# Substitutions in a nanobody against barrier-to-autointegration factor

Target, barrier-to-autointegration factor from Schizophora: MSETTQIKKYRKFAVPVTDLPGIGNVLGRRLNEAGFYEATDVFAQYLQLRKDAKLFKEWMKHTCNASSKQATDCCNYLDYWCKECL

Starting nanobody (both chains are numbered sequentially): EVKLVESGGGLVQPGGSLRLSCAASGSNSNLLLMGWYRQTPGKQRDLVADIASDGSTEYGDSVKGRFTISRDNTKNTVYLQMNSLKPEDTAVYYCYGVLSNFRKYWGQGTQVTVSS

In silico complex, binder last:
Amino acid sequence: MSETTQIKKYRKFAVPVTDLPGIGNVLGRRLNEAGFYEATDVFAQYLQLRKDAKLFKEWMKHTCNASSKQATDCCNYLDYWCKECL
Amino acid sequence: EVKLVESGGGLVQPGGSLRLSCAASGSNSNLLLMGWYRQTPGKQRDLVADIASDGSTEYGDSVKGRFTISRDNTKNTVYLQMNSLKPEDTAVYYCYGVLSNFRKYWGQGTQVTVSS
């Protein structure tokens, strides 16, 4: 993937975490309190956990008290985005 | 690890100018983006400006036309020229850098105060 494509991808994710599927205002506030302000921060966490869906969903449950559905919706979107762009 | 060191903050009168600098160092200092966020007490950090490795830039709406971001790739340093400063620009300015895996690193911040 070219560096220019990586820059465009990063900037597309430089939006509030509430733009992610499964993350509404309540989860968004909890993520902000934990230091995750933009979708890029959540995506970077997904990559740091080596795209492991189980670990990422557990991280969401512990970090922002996400339900299983909320965690799954977010994880599926990030996985889809990784496959499309990486 | 990447380390970011800001400089250039201070006290300035309305209408004045400041230039902020941020130097990146460390074992993986080739950054996809470098830039600045600012934060006032009790509020979230807001994007001020960033500049990518391809030279492309983004600016927050409130600073467009007044602030200019630039980058010296040979020094891994980003500069923010702040002109026509207003009291509303008073904040702690945080340098940040982004690696190709989207991990962000933050500086410790430098205070900019615009006041008579």
């Amino acid at each position: 993937m070219s560096e220019t494509t990586q820059i465009k991808k990063y900037r597309k994710f430089a939006v509030p975490v509430t733009d992610l599927p499964g993350i509404g205002n309540v989860l968004g506030r909890r993520l902000n309190e934990a230091g995750f302000y933009e979708a890029t921060d959540v995506f970077a966490q997904y990559l740091q956990l080596r795209k492991d869906a189980k670990l990422f969903k557990e991280w969401m449950k512990h970090t922002c008290n996400a339900s299983s559905k909320q965690a799954t919706d977010c994880c599926n979107y990030l996985d889809y985005w990784c496959k499309e762009c990486l | 690890e990447v380390k970011l060191v800001e400089s250039g903050g201070g006290l300035v009168q309305p209408g004045g100018s400041l230039r902020l600098s941020c130097a990146a160092s460390g074992s993986n200092s080739n950054l996809l983006l470098m830039g600045w966020y600012r934060q006032t007490p009790g509020k979230q950090r807001d994007l001020v400006a960033d500049i990518a490795s391809d030279g492309s830039t983004e600016y927050g709406d409130s600073v467009k036309g007044r602030f200019t971001i630039s980058r010296d790739n040979t020094k891994n340093t980003v500069y923010l020229q702040m002109n026509s400063l207003k009291p509303e620009d008073t904040a702690v300015y945080y340098c940040y850098g982004v690696l190709s895996n989207f991990r962000k690193y933050w500086g410790q911040g430098t205070q900019v105060t615009v006041s008579s």

All structures and effects on binding described here are computed predictions, not measurements.

## N30R+E58L

With N30R+E58L, predicted affinity increases over the starting design. In CDR1, N30 has no steady partner, whereas R30 forms a salt bridge with target E3. In CDR2, L58 gives up the glutamate's salt bridge to target R11 but still packs against that arginine, so this charge pair appears dispensable. Binder L32 also gains contact with target E3, and binder F102 with target C85. The variant becomes the reference.

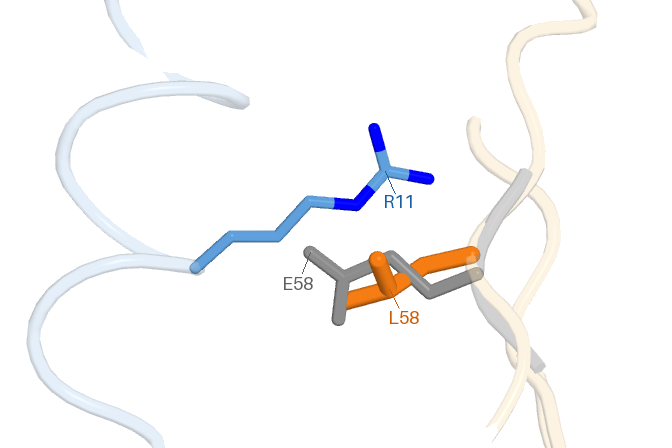
E58L beside target R11, with the old side chain gray, the new one orange and the target blue. Only one of the repeated predictions is pictured each time, with dashes for its possible hydrogen bonds; only those that persist from model to model count as bonds in the text.

## S53T+F102L

This pair is expected to enhance affinity. In CDR2, threonine retains the serine's hydrogen bond to target E3. In CDR3, L102 keeps the phenylalanine's contacts with target Q6, Y10, F43 and C85 and adds L86, while binder R103 now lies against target L47. A smaller, flexible side chain may fit this largely hydrophobic site better, though threonine could also contribute. Both substitutions are carried forward.

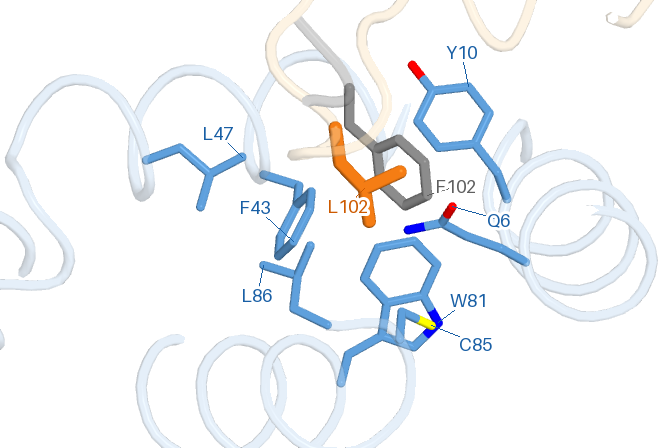
F102L among target Q6, Y10, F43, L47, W81, C85 and L86.

## L32N+S56I

Computed binding goes down sharply, and no reliable complex emerges. In the reference, CDR1 residue L32 rests on target E3, Q6 and I7, and CDR2 residue S56 hydrogen-bonds to target R11 through both backbone and side chain. Asparagine makes a greasy contact polar, and isoleucine removes a hydroxyl. Either could be costly, and neither is kept.

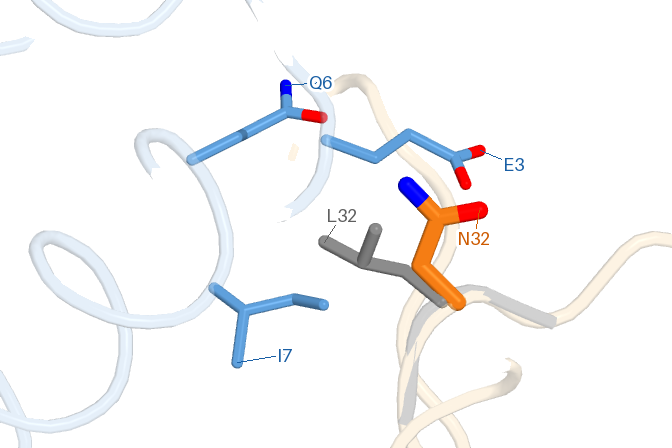
L32N laid onto the reference pose, near target E3, Q6 and I7.

## A52F+R103S

A52F+R103S is far inferior by the score, and its binding mode is uncertain. The small A52 of CDR2 sits against target I7, where a phenyl ring may not fit. Serine at binder position 103 is probably too short to reproduce the arginine's packing on target L47 and hydrogen bond to Q48. The reference stands.

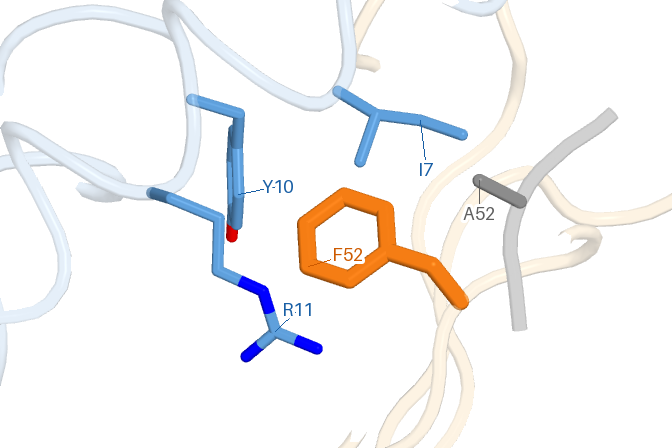
A52F with target I7, Y10 and R11.

## L32H+D54L

Predicted affinity falls steeply with L32H+D54L, which cannot be placed on the target with confidence. Histidine puts a polar ring where the binder's leucine meets target I7. In CDR2, D54 also touches I7 and hydrogen-bonds to target T4, a bond that a leucine side chain cannot make. The pair is discarded.

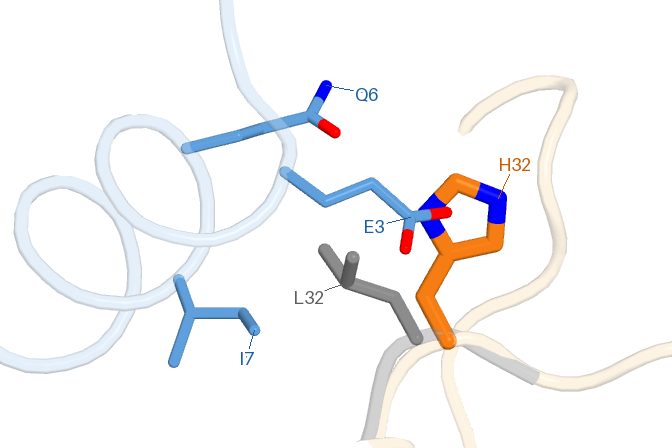
L32H superimposed on the reference pose, with target E3, Q6 and I7.

## L33M+D54Q

These substitutions are expected to reduce affinity greatly, and the model settles on no dependable pose. L33 in CDR1 packs against target Y10, and methionine, though hydrophobic, is longer and unbranched. Glutamine at binder position 54 lacks the aspartate's charge and may overshoot target T4. Shape may matter as much as chemical class here. The reference is unchanged.

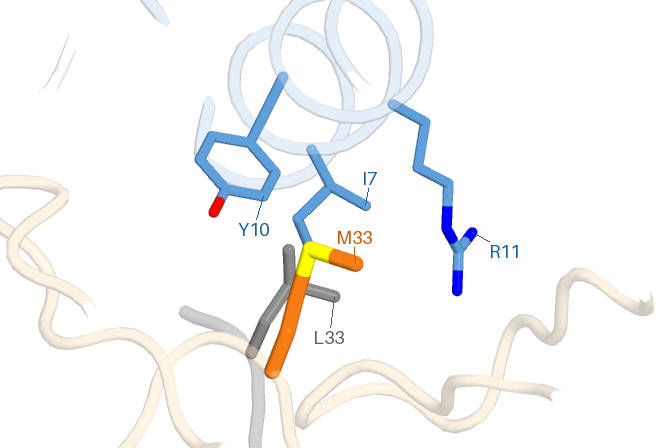
L33M near target I7, Y10 and R11.

## L102V+R103K

Although both substitutions are conservative, computed binding drops heavily and the pose becomes uncertain. Valine may be too short to span the site that binder L102 fills between target Q6, Y10, F43, C85 and L86. Lysine preserves the charge of binder R103 but not its geometry toward target L47 and Q48. Neither is retained.

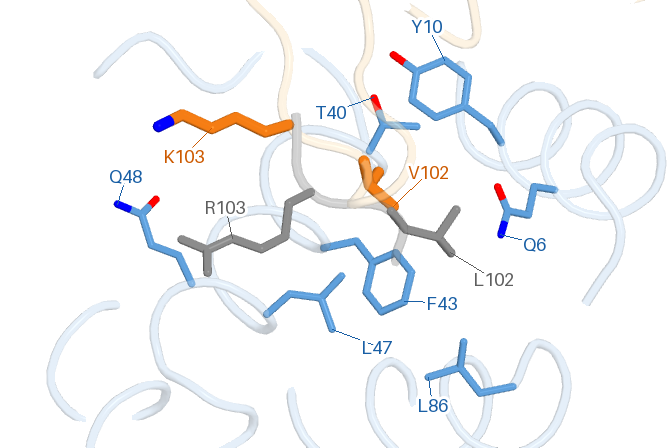
L102V+R103K with target Q6, Y10, T40, F43, L47, Q48 and L86.

## L32F+D50K

This variant is much inferior by the score and lacks a credible docked structure. D50 in CDR2 forms a salt bridge with target R11, so lysine would replace attraction with repulsion. Phenylalanine also adds bulk at binder position 32, against the target's N-terminal helix. Charge reversal is a plausible cause but is not tested alone. The variant is dropped.

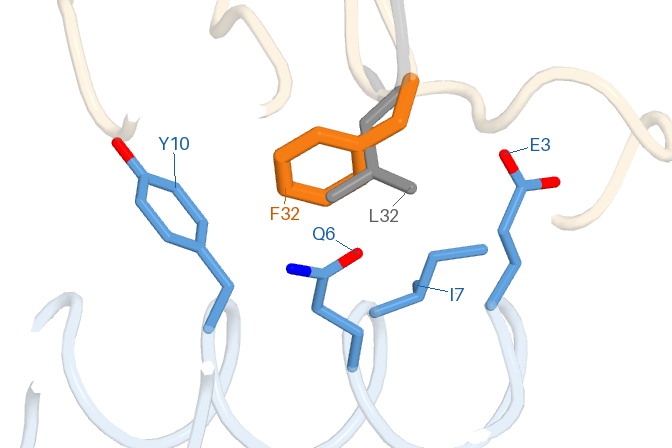
L32F laid onto the reference pose, beside target E3, Q6, I7 and Y10.

## S56N+L102F

Predicted affinity decreases markedly, with no trustworthy pose. Asparagine alters the reach of the binder side chain that hydrogen-bonds to target R11, while F102 restores the starting residue beside target Y10 and F43. Earlier designs dock with that phenylalanine, which casts some suspicion on S56N or the combination. The reference stays.

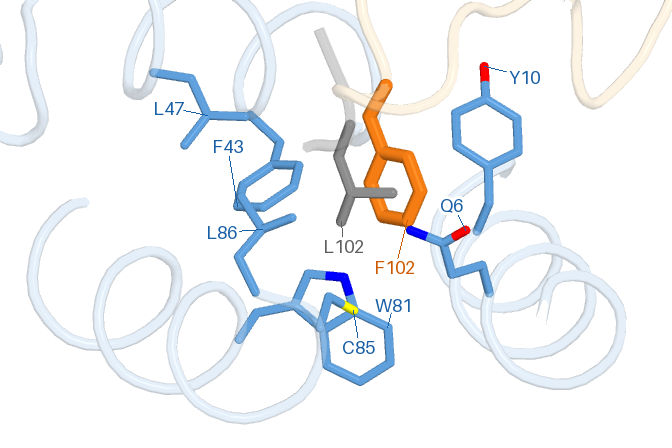
L102F amid target Q6, Y10, F43, L47, W81, C85 and L86.

## S56W+N101F

S56W+N101F is expected to reduce affinity substantially. Binder W56 packs on target I7, K8 and R11, keeping the backbone hydrogen bond to R11 but losing the side-chain one. In CDR3, N101 only grazes target L47 and L86, whereas F101 lies against K9, Y10, F13 and L86.

Despite further packing gains by binder L33 and K104, binder L32 leaves target I7, and the hydrogen bonds from binder D54 to target T4 and from the binder S100 backbone to target Q6 disappear. The rings seem to add surface at the expense of established contacts, and they are not kept.

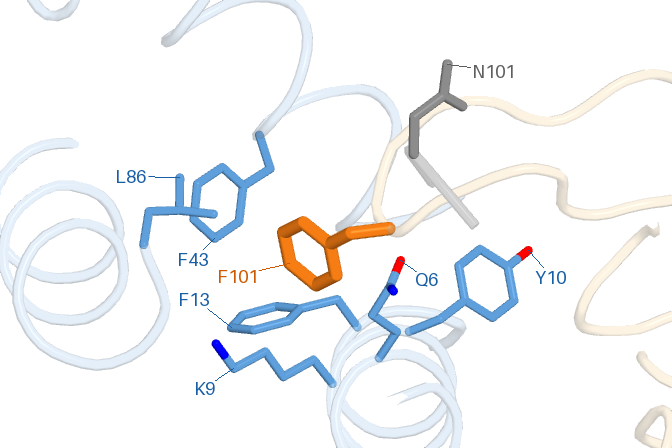
N101F with target Q6, K9, Y10, F13, F43 and L86, the reference binder laid onto the new pose.

## L32I+N101D

Computed binding goes up with L32I+N101D. Binder I32 remains on target E3 and I7 but no longer meets Q6, and D101, like the asparagine, only brushes target L47 and L86. Isoleucine preserves aliphatic character and size, but the contacts do not explain the gain. This variant is the new reference.

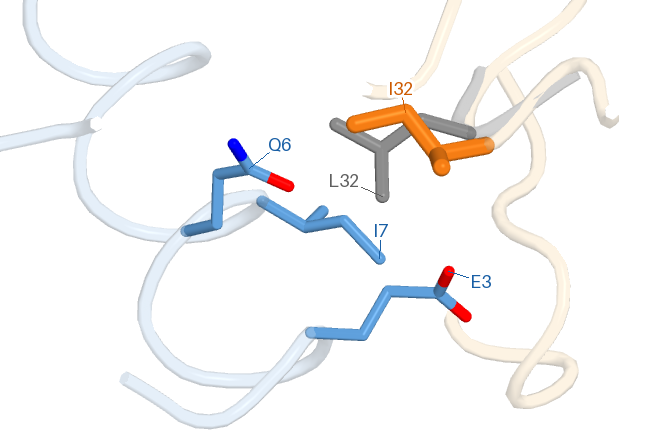
L32I against target E3, Q6 and I7.

## L33S+L102W

Here predicted affinity decreases by a large margin. Binder L33 packs on target Y10 and R11, whereas serine scarcely reaches Y10. Binder W102 keeps target Y10 and F43 but exchanges Q6, W81 and L86 for K9, F13 and T40. The nanobody shifts: its R30 and I32 lose target E3, and its framework Q39 loses a hydrogen bond to target Y37. Shrinking one hydrophobic anchor while enlarging another probably unseats it. The pair is set aside.

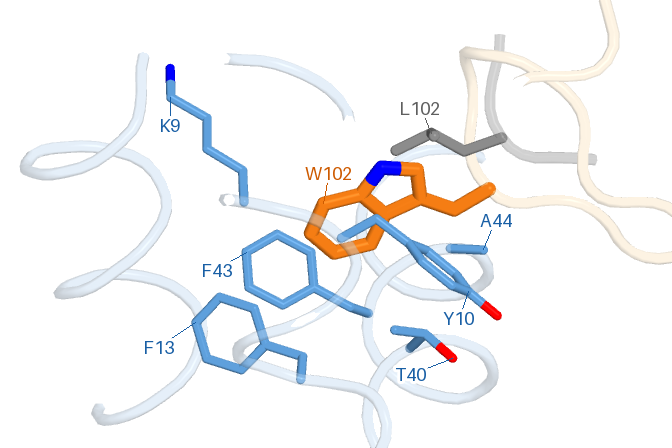
L102W with target K9, Y10, F13, T40, F43 and A44, the reference binder laid onto the new pose.

## T53L+L102F

T53L+L102F is far inferior by the score. Lacking a hydroxyl, binder L53 loses the hydrogen bond to target E3 and makes only glancing contact with E3 and I7. Binder I32 also parts from E3. F102 keeps target Q6, Y10 and F43 but trades W81 and L86 for C85. Both polar anchoring and hydrophobic fit may suffer, so the cause is unresolved. The reference holds.

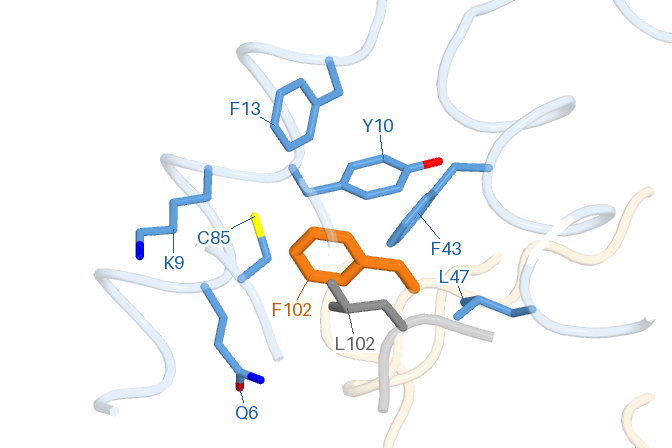
L102F with target Q6, K9, Y10, F13, F43, L47 and C85.

## D54R+R103P

Computed binding goes down strongly, leaving no well-defined complex. A long cation replaces binder D54, the short acidic partner of target T4. Proline removes the arm that binder R103 lays on target L47 and may distort the CDR3 backbone beside L102. Neither substitution is carried forward.

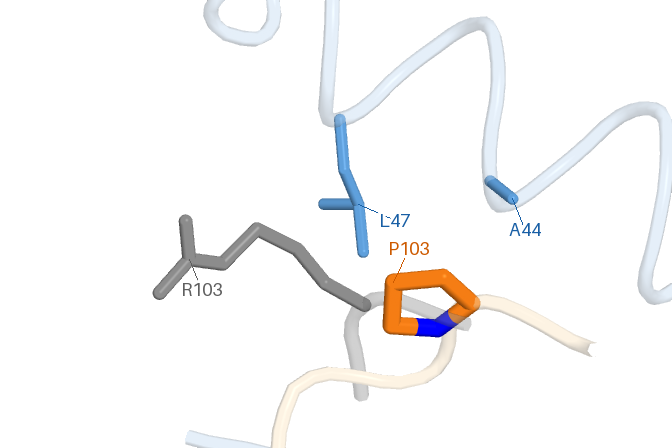
R103P near target A44 and L47.

## S56D+L58G

This pair is expected to reduce affinity considerably. Binder D56 keeps the backbone hydrogen bond to target R11 and forms a salt bridge with it, but G58 largely abandons the leucine's packing on that arginine. Binder L102 also swaps target W81 for C85. The new charge pair may not repay the lost packing and the extra flexibility of glycine. The reference is retained.

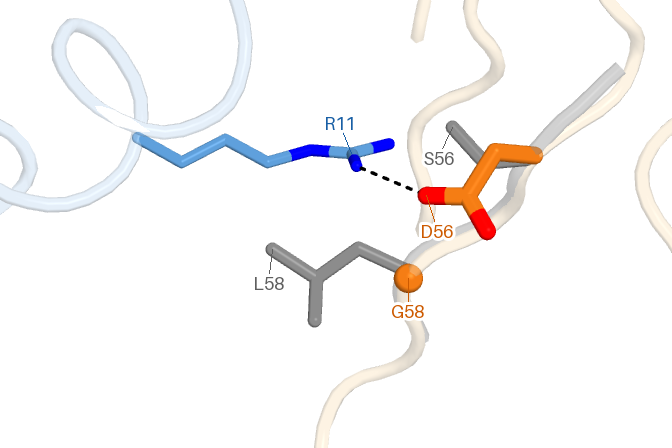
S56D+L58G around target R11.

## R30Y+L58Q

With R30Y+L58Q, predicted affinity increases. Binder Y30 replaces the salt bridge to target E3 with a hydrogen bond and packing, and binder Q58 still lies against target R11. Both new side chains offer a packing surface with a neutral polar tip, which may suit these long charged partners, although their contributions cannot be separated. Both are kept.

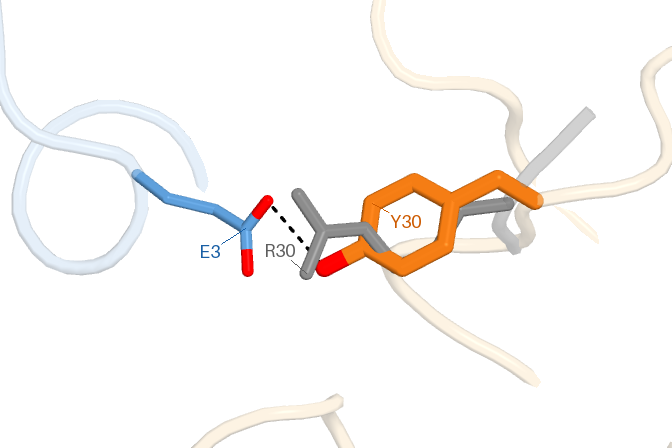
R30Y beside target E3.

## The resulting design

The best design carries N30Y+L32I+S53T+E58Q+N101D+F102L. It is far superior to the start by the score, and its interface is predicted with confidence.

Final sequence: EVKLVESGGGLVQPGGSLRLSCAASGSNSYLILMGWYRQTPGKQRDLVADIATDGSTQYGDSVKGRFTISRDNTKNTVYLQMNSLKPEDTAVYYCYGVLSDLRKYWGQGTQVTVSS

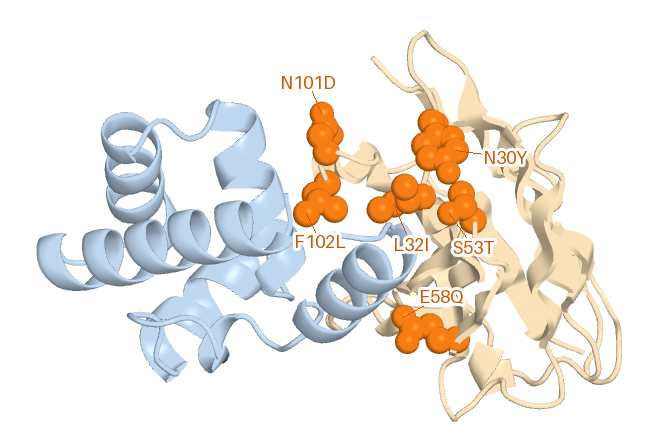
The final complex, with the target pale blue, the binder pale orange and side chains that differ from the start as orange spheres.

## What the target asks of a binder

Because substitutions come in pairs, the preferences at single positions are inferences. Along the target's N-terminal helix, the predictions favor hydrogen-bonding partners for E3 (binder Y30 and T53) and T4 (binder D54). They favor compact aliphatic residues against I7 (binder I32 and A52) and Y10 (binder L33 and V98). Target R11 is best served by an acid at binder position 50, serine at 56 and a side chain long enough to pack at 58, where charge is unnecessary.

In CDR3, the predictions favor leucine at 102 for the site formed by target Q6, Y10, F43, W81 and L86. Binder R103 covers target L47, and binder K104 pairs with target T40 and D41. The framework adds contacts from binder Y37 to target E38 and from binder Q39, Q44 and R45 to target Y37, although these binder positions and K104 are never varied.

The predictions disfavor variants with polar or aromatic residues at binder position 32, bulk at 52, a positive charge at 50, no hydroxyl at 53 or glycine at 58. Every variant that replaces binder L33, D54, S56, L102 or R103 also fares much worse. Added rings or salt bridges bring no predicted benefit when the accompanying changes disturb the existing fit.